User: The target is the head-to-tail stopper from Streptomycetaceae.

Target sequence: MSLLDGGPDTVTVYPAGPVQPDGTRGPEGPPVTVRCRVQPSSSEEAGQLGYVDVTLYRVIARQLPAGPWSRAVWRGRDWTVVGEPKRHGGSARTRHDTAMIRRR

Starting nanobody, numbered sequentially along the chain: EVQLVESGGGLVQAGGSLRLFCAASGFTVSGYNMAWLRQAPGKRREWVAMIFRGGLTGYADSVKDRFTISRDNAKNTVSLQMNSLKPEDTAIYFCAALSKYRSADVDDVDHWGQGTQVTVSS

Advisor: All structures and effects here are computed from predicted models of the interface, not measured.

User: Does the R102L variant show enhanced predicted affinity over the starting parent?

Advisor: No, diminished. In CDR3, the binder's Arg102 makes a backbone hydrogen bond with target Gly67 and a salt bridge with target Glu84. The leucine variant has no reliable pose, so the cause is unclear.

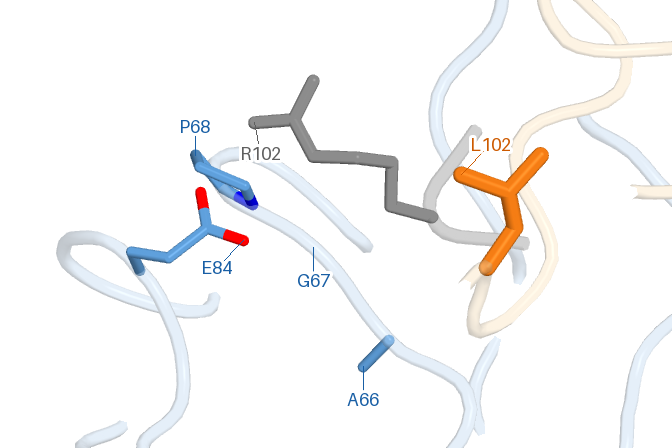
R102L overlaid on the parent's pose, with the old side chain gray, the new one orange, and target Gly67, Glu84 and their neighbours blue. The close-ups each come from a single predicted structure, whose polar contacts are dashed; a bond that most other predictions lack is treated as absent in the text.

User: Is the effect of S103I on predicted affinity positive, negative, or null?

Advisor: Strongly negative. The binder's Ser103, in CDR3, only grazes target Pro15 and Ala16. A branched isoleucine may not fit there, though the variant's placement is too uncertain to tell.

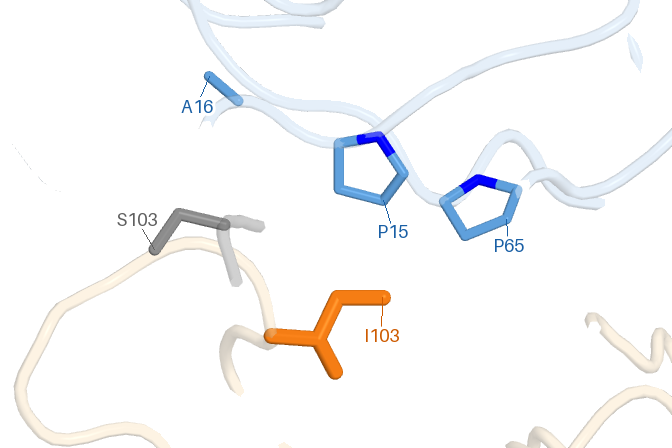
S103I overlaid on the parent's pose, near target Pro15, Ala16 and Pro65.

User: Classify F52N with Y101V and D105L as affinity-enhancing, affinity-reducing, or neutral.

Advisor: Sharply affinity-reducing, by prediction. In the parent, Phe52 of CDR2 rests against target Val32 and Pro65, while Tyr101 and Asp105 of CDR3 meet target Pro15 and Pro18, respectively. No dependable pose emerges, and no single swap can be blamed.

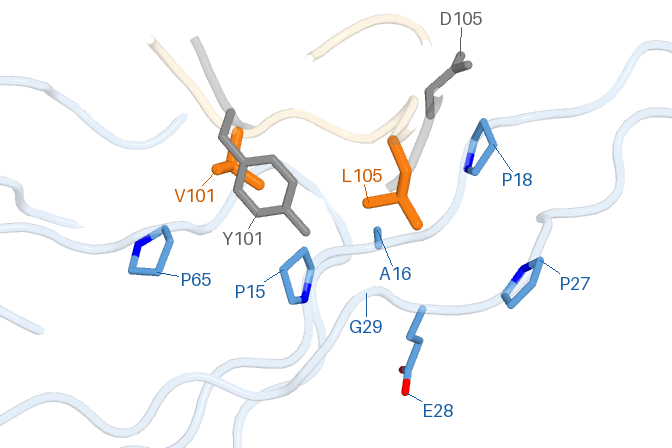
Y101V and D105L, with target residues including Pro15, Pro18 and Pro65.

User: Does G58W tend to improve or spoil modelled binding?

Advisor: It tends to spoil it badly. The binder's Gly58, in CDR2, lightly contacts target Pro30, Pro31 and Val32. The variant cannot be placed with confidence, but there may be too little room for tryptophan.

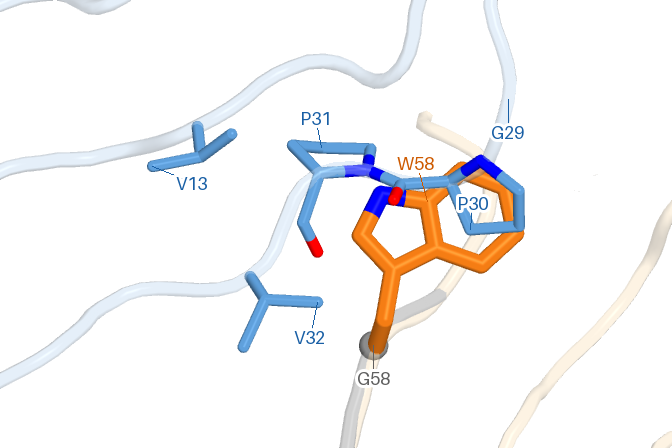
G58W overlaid on the parent's pose, beside target Pro30, Pro31 and Val32.

User: Is R102E expected to enhance affinity over the parent?

Advisor: No, it is comparable, and the parent stays. The binder's Glu102 trades the salt bridge for a like charge near target Glu84. However, it packs against target Pro65, Ala66 and Gly67, and its backbone hydrogen bond moves from Gly67 to Ala16. These changes may offset each other.

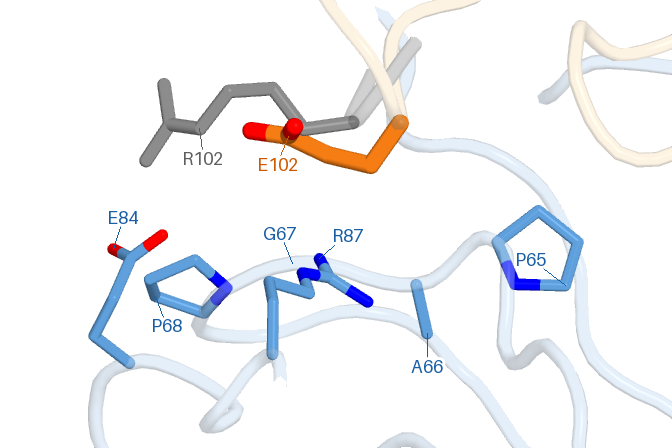
R102E beside target Pro65 through Pro68, Glu84 and Arg87.

User: Is the computed effect of D105N on affinity positive, negative, or null?

Advisor: Negative. The binder's Asp105 lies against target Pro18, whereas Asn105 only brushes target Ala16. The pose shifts: framework Trp47 gains target Gly29, but binder Arg102 loses its salt bridge and binder Ala104 its backbone hydrogen bond to Ala16. Aspartate may help position this parent's loop.

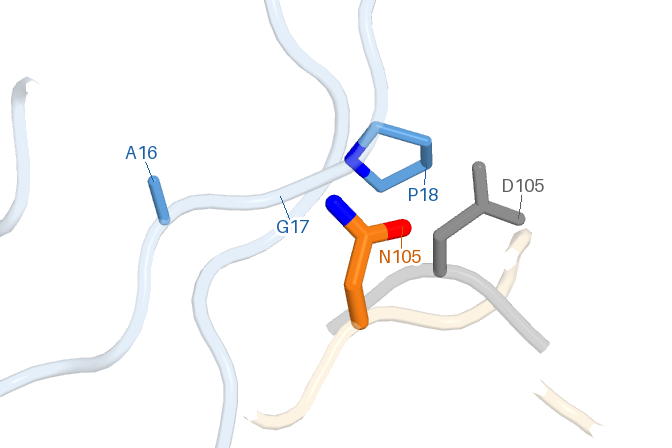
D105N beside target Ala16, Gly17 and Pro18.

User: How do the predictions classify L56T with Y101V and D105M?

Advisor: Strongly affinity-reducing in the model. The parent's Leu56, in CDR2, contacts target Val32, Gln63 and Pro65, and its Tyr101 and Asp105 meet target Pro15 and Pro18. That packing may suffer, but there is no trustworthy pose, and the swaps cannot be separated.

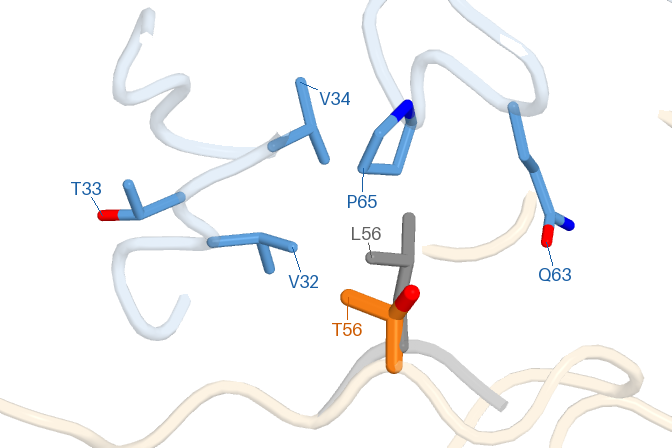
L56T near target Val32, Val34, Gln63 and Pro65.

User: Is R102Y predicted to improve or spoil binding?

Advisor: To improve it, and this variant becomes the parent. The binder's Tyr102 gives up the salt bridge, bonds through its backbone to target Ala16 instead of Gly67, and lies along target Pro65, Ala66, Gly67 and Pro68. In this setting, a broad ring probably covers that largely nonpolar loop better than the earlier side chains.

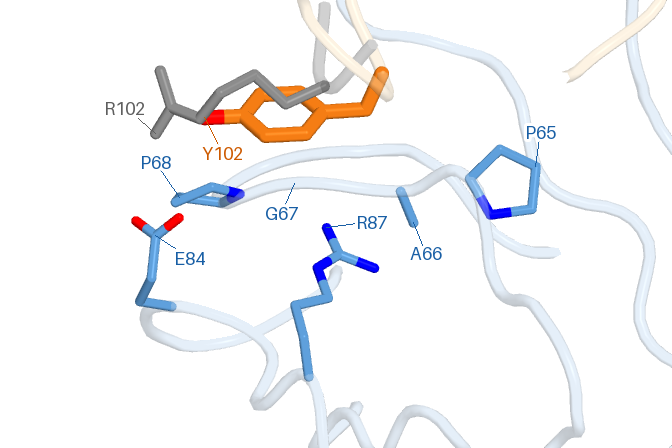
R102Y beside target Pro65 through Pro68, Glu84 and Arg87.

User: Does G58I show enhanced predicted affinity over the new parent?

Advisor: No, greatly diminished. The binder's Gly58 skims target Pro30 through Val32, and isoleucine, like tryptophan, leaves no credible pose. The position may need glycine's small size or backbone flexibility.

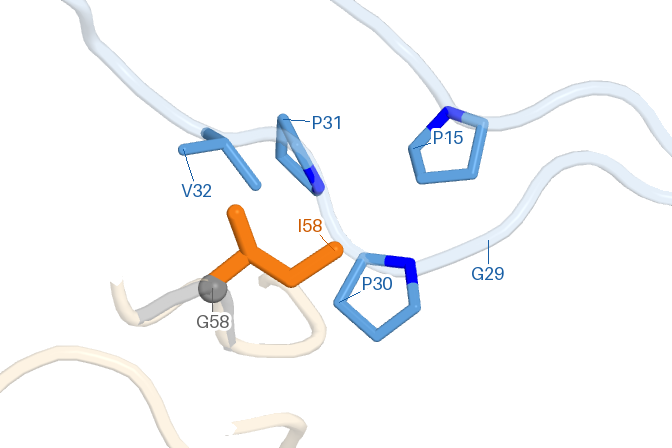
G58I overlaid on the parent's pose, near target Pro15 and Gly29 through Val32.

User: Is the modelled effect of Y59M on affinity positive, negative, or null?

Advisor: Null, so the binder keeps Tyr59. Either side chain at this CDR2 position makes only glancing contact with target Pro30 and Pro31, suggesting a peripheral role.

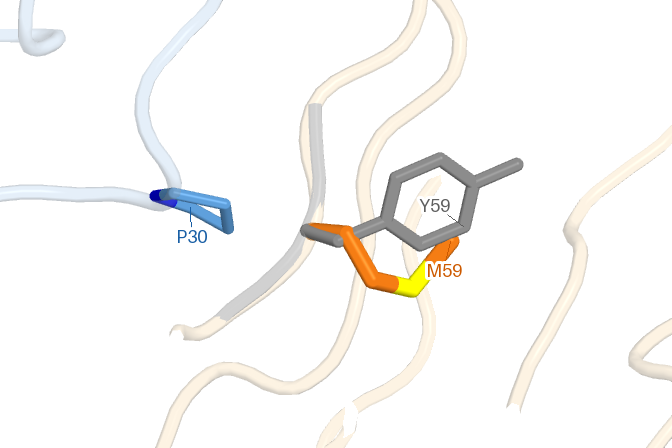
Y59M beside target Pro30.

User: Classify Y102W by its expected effect on affinity.

Advisor: Neutral, and Tyr102 stays in the binder. Tryptophan covers the same target stretch, Pro65 through Pro68, without the backbone hydrogen bond to target Ala16. The shared packing may matter more than that bond.

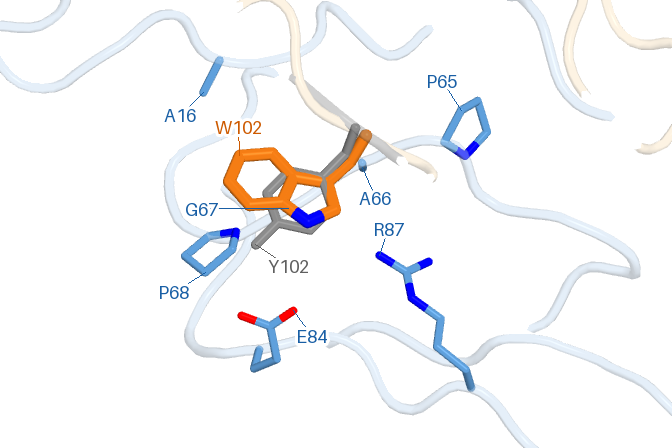
Y102W with target Ala16 and Pro65 through Pro68.

User: Do R53F, G54Y and Y101F together tend to improve or spoil predicted binding?

Advisor: They spoil it severely. The parent's Tyr101 now hydrogen-bonds to target Gln63 and Asp97 and packs against Gln63, Leu64, Pro65 and Arg87, whereas its replacement holds no stable contact. In CDR2, Arg53 and Gly54 graze target Gln63. After the swaps, binder Phe53 grazes target Gln63 and Arg95, and binder Tyr54 meets target Arg62.

The pose shifts, bringing binder Asn33, Leu37 and Arg44 to target Gln63, Pro18 and Gln20, respectively. Meanwhile binder Tyr102 leaves target Pro65 and Ala66, and binder Ala104 loses its bond to Ala16. Removing the Tyr101 hydroxyl may contribute, but this step does not isolate it.

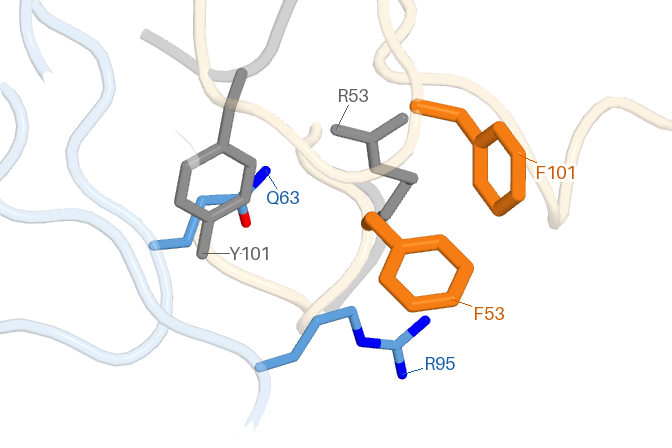
Y101F and R53F near target Gln63 and Arg95, with the parent overlaid on the new pose.

User: Does F52S show enhanced computed affinity over the parent?

Advisor: Yes, enhanced, and the swap is carried forward. The binder's Ser52 keeps target Pro65 but releases Val32. Binder Tyr101 moves from target Pro65 and Arg87 to Gly67 and Pro68. The gain comes although binder Leu56 loses target Gln63 and binder Arg53 nears the like-charged target Arg87. A smaller residue may let CDR3 settle differently, since its Tyr102 now reaches target Pro15 and Val32.

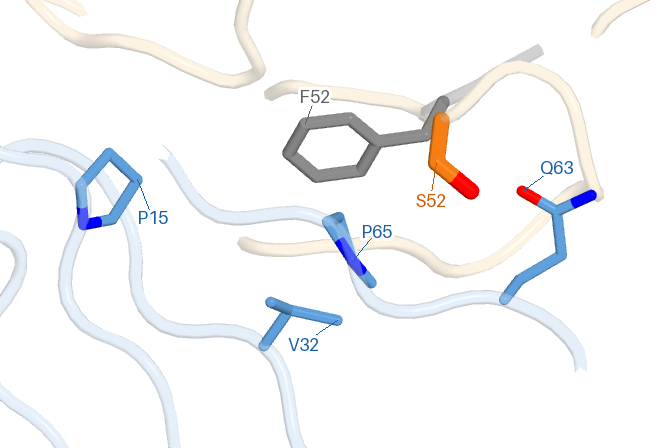
F52S among target Pro15, Val32, Gln63 and Pro65.

User: Classify G31D with Y102L and V106E as affinity-enhancing, affinity-reducing, or neutral.

Advisor: Affinity-enhancing by prediction, so all three enter the parent. Like tyrosine, the binder's Leu102 touches target Pro15, Val32 and Pro65, but it drops Ala66 and adds a backbone hydrogen bond with Pro65. Positions 31 in CDR1 and 106 in CDR3 make no lasting contact before or after.

Binder Lys100 gains a backbone hydrogen bond to target Arg87, and binder Tyr101 gains target Ala66 while losing a hydrogen bond to Glu84. Binder Leu56 and Ala104 lose target Val32 and Pro15, respectively. No swap earns the credit alone, and since leucine at 102 fares worse in the first step, its value probably depends on its surroundings.

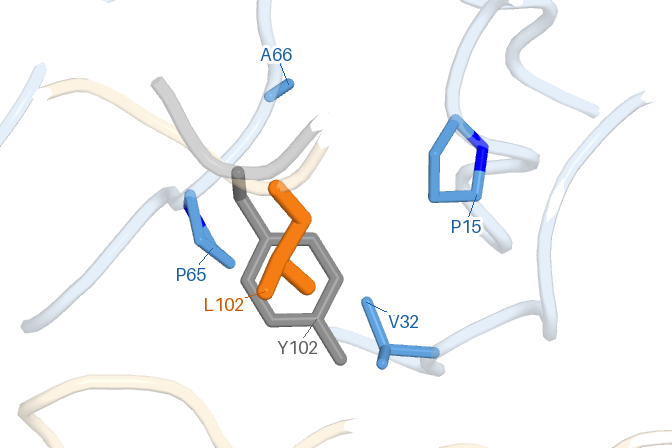
Y102L among target Pro15, Val32, Pro65 and Ala66.

User: Does Y101E tend to improve or spoil binding in the model?

Advisor: It tends to spoil it. The binder's Glu101 keeps target Ala66 and Gly67 and forms a salt bridge with Arg87, but loses tyrosine's packing against Pro68 and Glu84. Binder Lys100 loses its bond to Arg87, while binder Leu56 regains target Val32. The charge pair apparently cannot repay the losses.

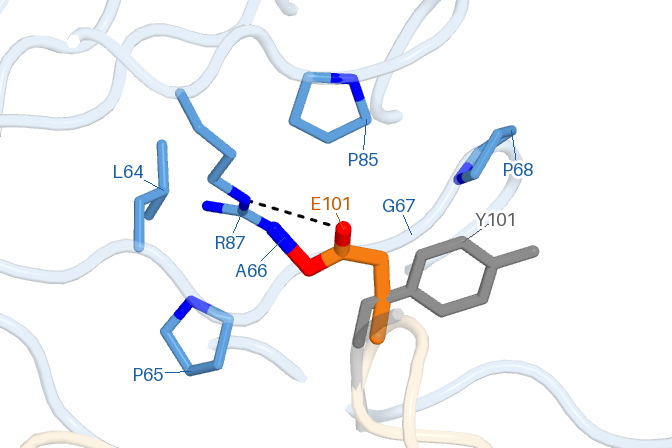
Y101E near target Leu64 through Pro68, Pro85 and Arg87.

User: Do N33Q, L102F and D105N together enhance predicted affinity over the parent?

Advisor: No, it is comparable, and the parent stays. In CDR1, Gln33 brushes target Gln63 and Arg87 as well as the Pro65 that asparagine reaches. Binder Phe102 and Asn105 keep their predecessors' contacts. Binder Leu56 adds target Val32 and Gln63, and binder Tyr101 adds Pro65, with no net benefit that these contacts might suggest. D105N seems better tolerated here, unless the other swaps mask its cost.

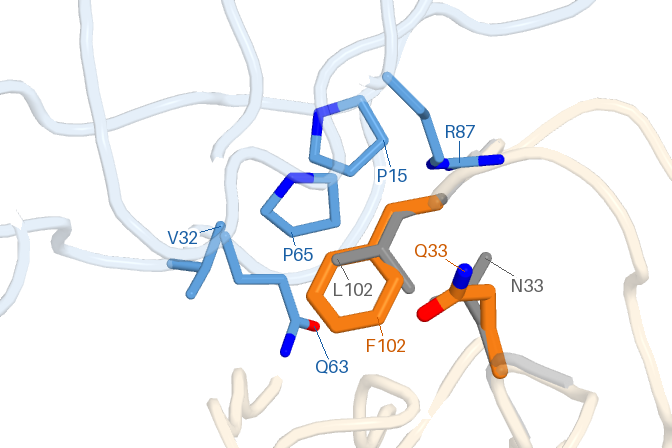
L102F and N33Q with target Pro15, Val32, Gln63, Pro65 and Arg87.

User: Which design ranks best overall?

Advisor: The one carrying G31D, F52S, R102L and V106E relative to the start. Its predicted binding is far better, and its interface is modelled with confidence.

Its sequence: EVQLVESGGGLVQAGGSLRLFCAASGFTVSDYNMAWLRQAPGKRREWVAMISRGGLTGYADSVKDRFTISRDNAKNTVSLQMNSLKPEDTAIYFCAALSKYLSADEDDVDHWGQGTQVTVSS

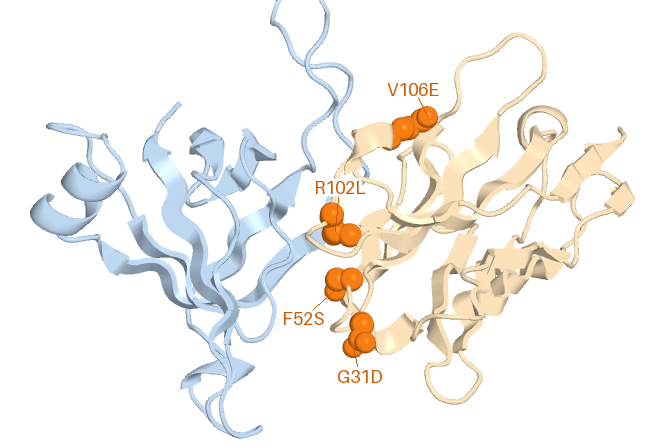
The whole final complex, target pale blue and binder pale orange, with side chains that differ from the start as orange spheres.

User: What does this target want from a binder?

Advisor: The predictions favor nonpolar packing on its proline-rich loops, supported by backbone hydrogen bonds. In CDR3, that means Tyr101 along target Ala66 through Pro68 and, depending on context, leucine or an aromatic residue at 102 against target Pro65. The binder's backbone bonds to target Arg87 from Ser99 and Lys100, to Pro65 from Leu102, and to Ala16 from Ala104, while its Asp105 rests on target Pro18.

Hydrophobic binder residues complete the surface: Trp47 and Met50 on target Pro30, and Leu56 on target Val34 and Pro65. In CDR2, the predictions prefer serine over phenylalanine at 52 and glycine at 58. They disfavor bulk at binder position 58, isoleucine at 103, and trading the Tyr101 ring for a salt bridge.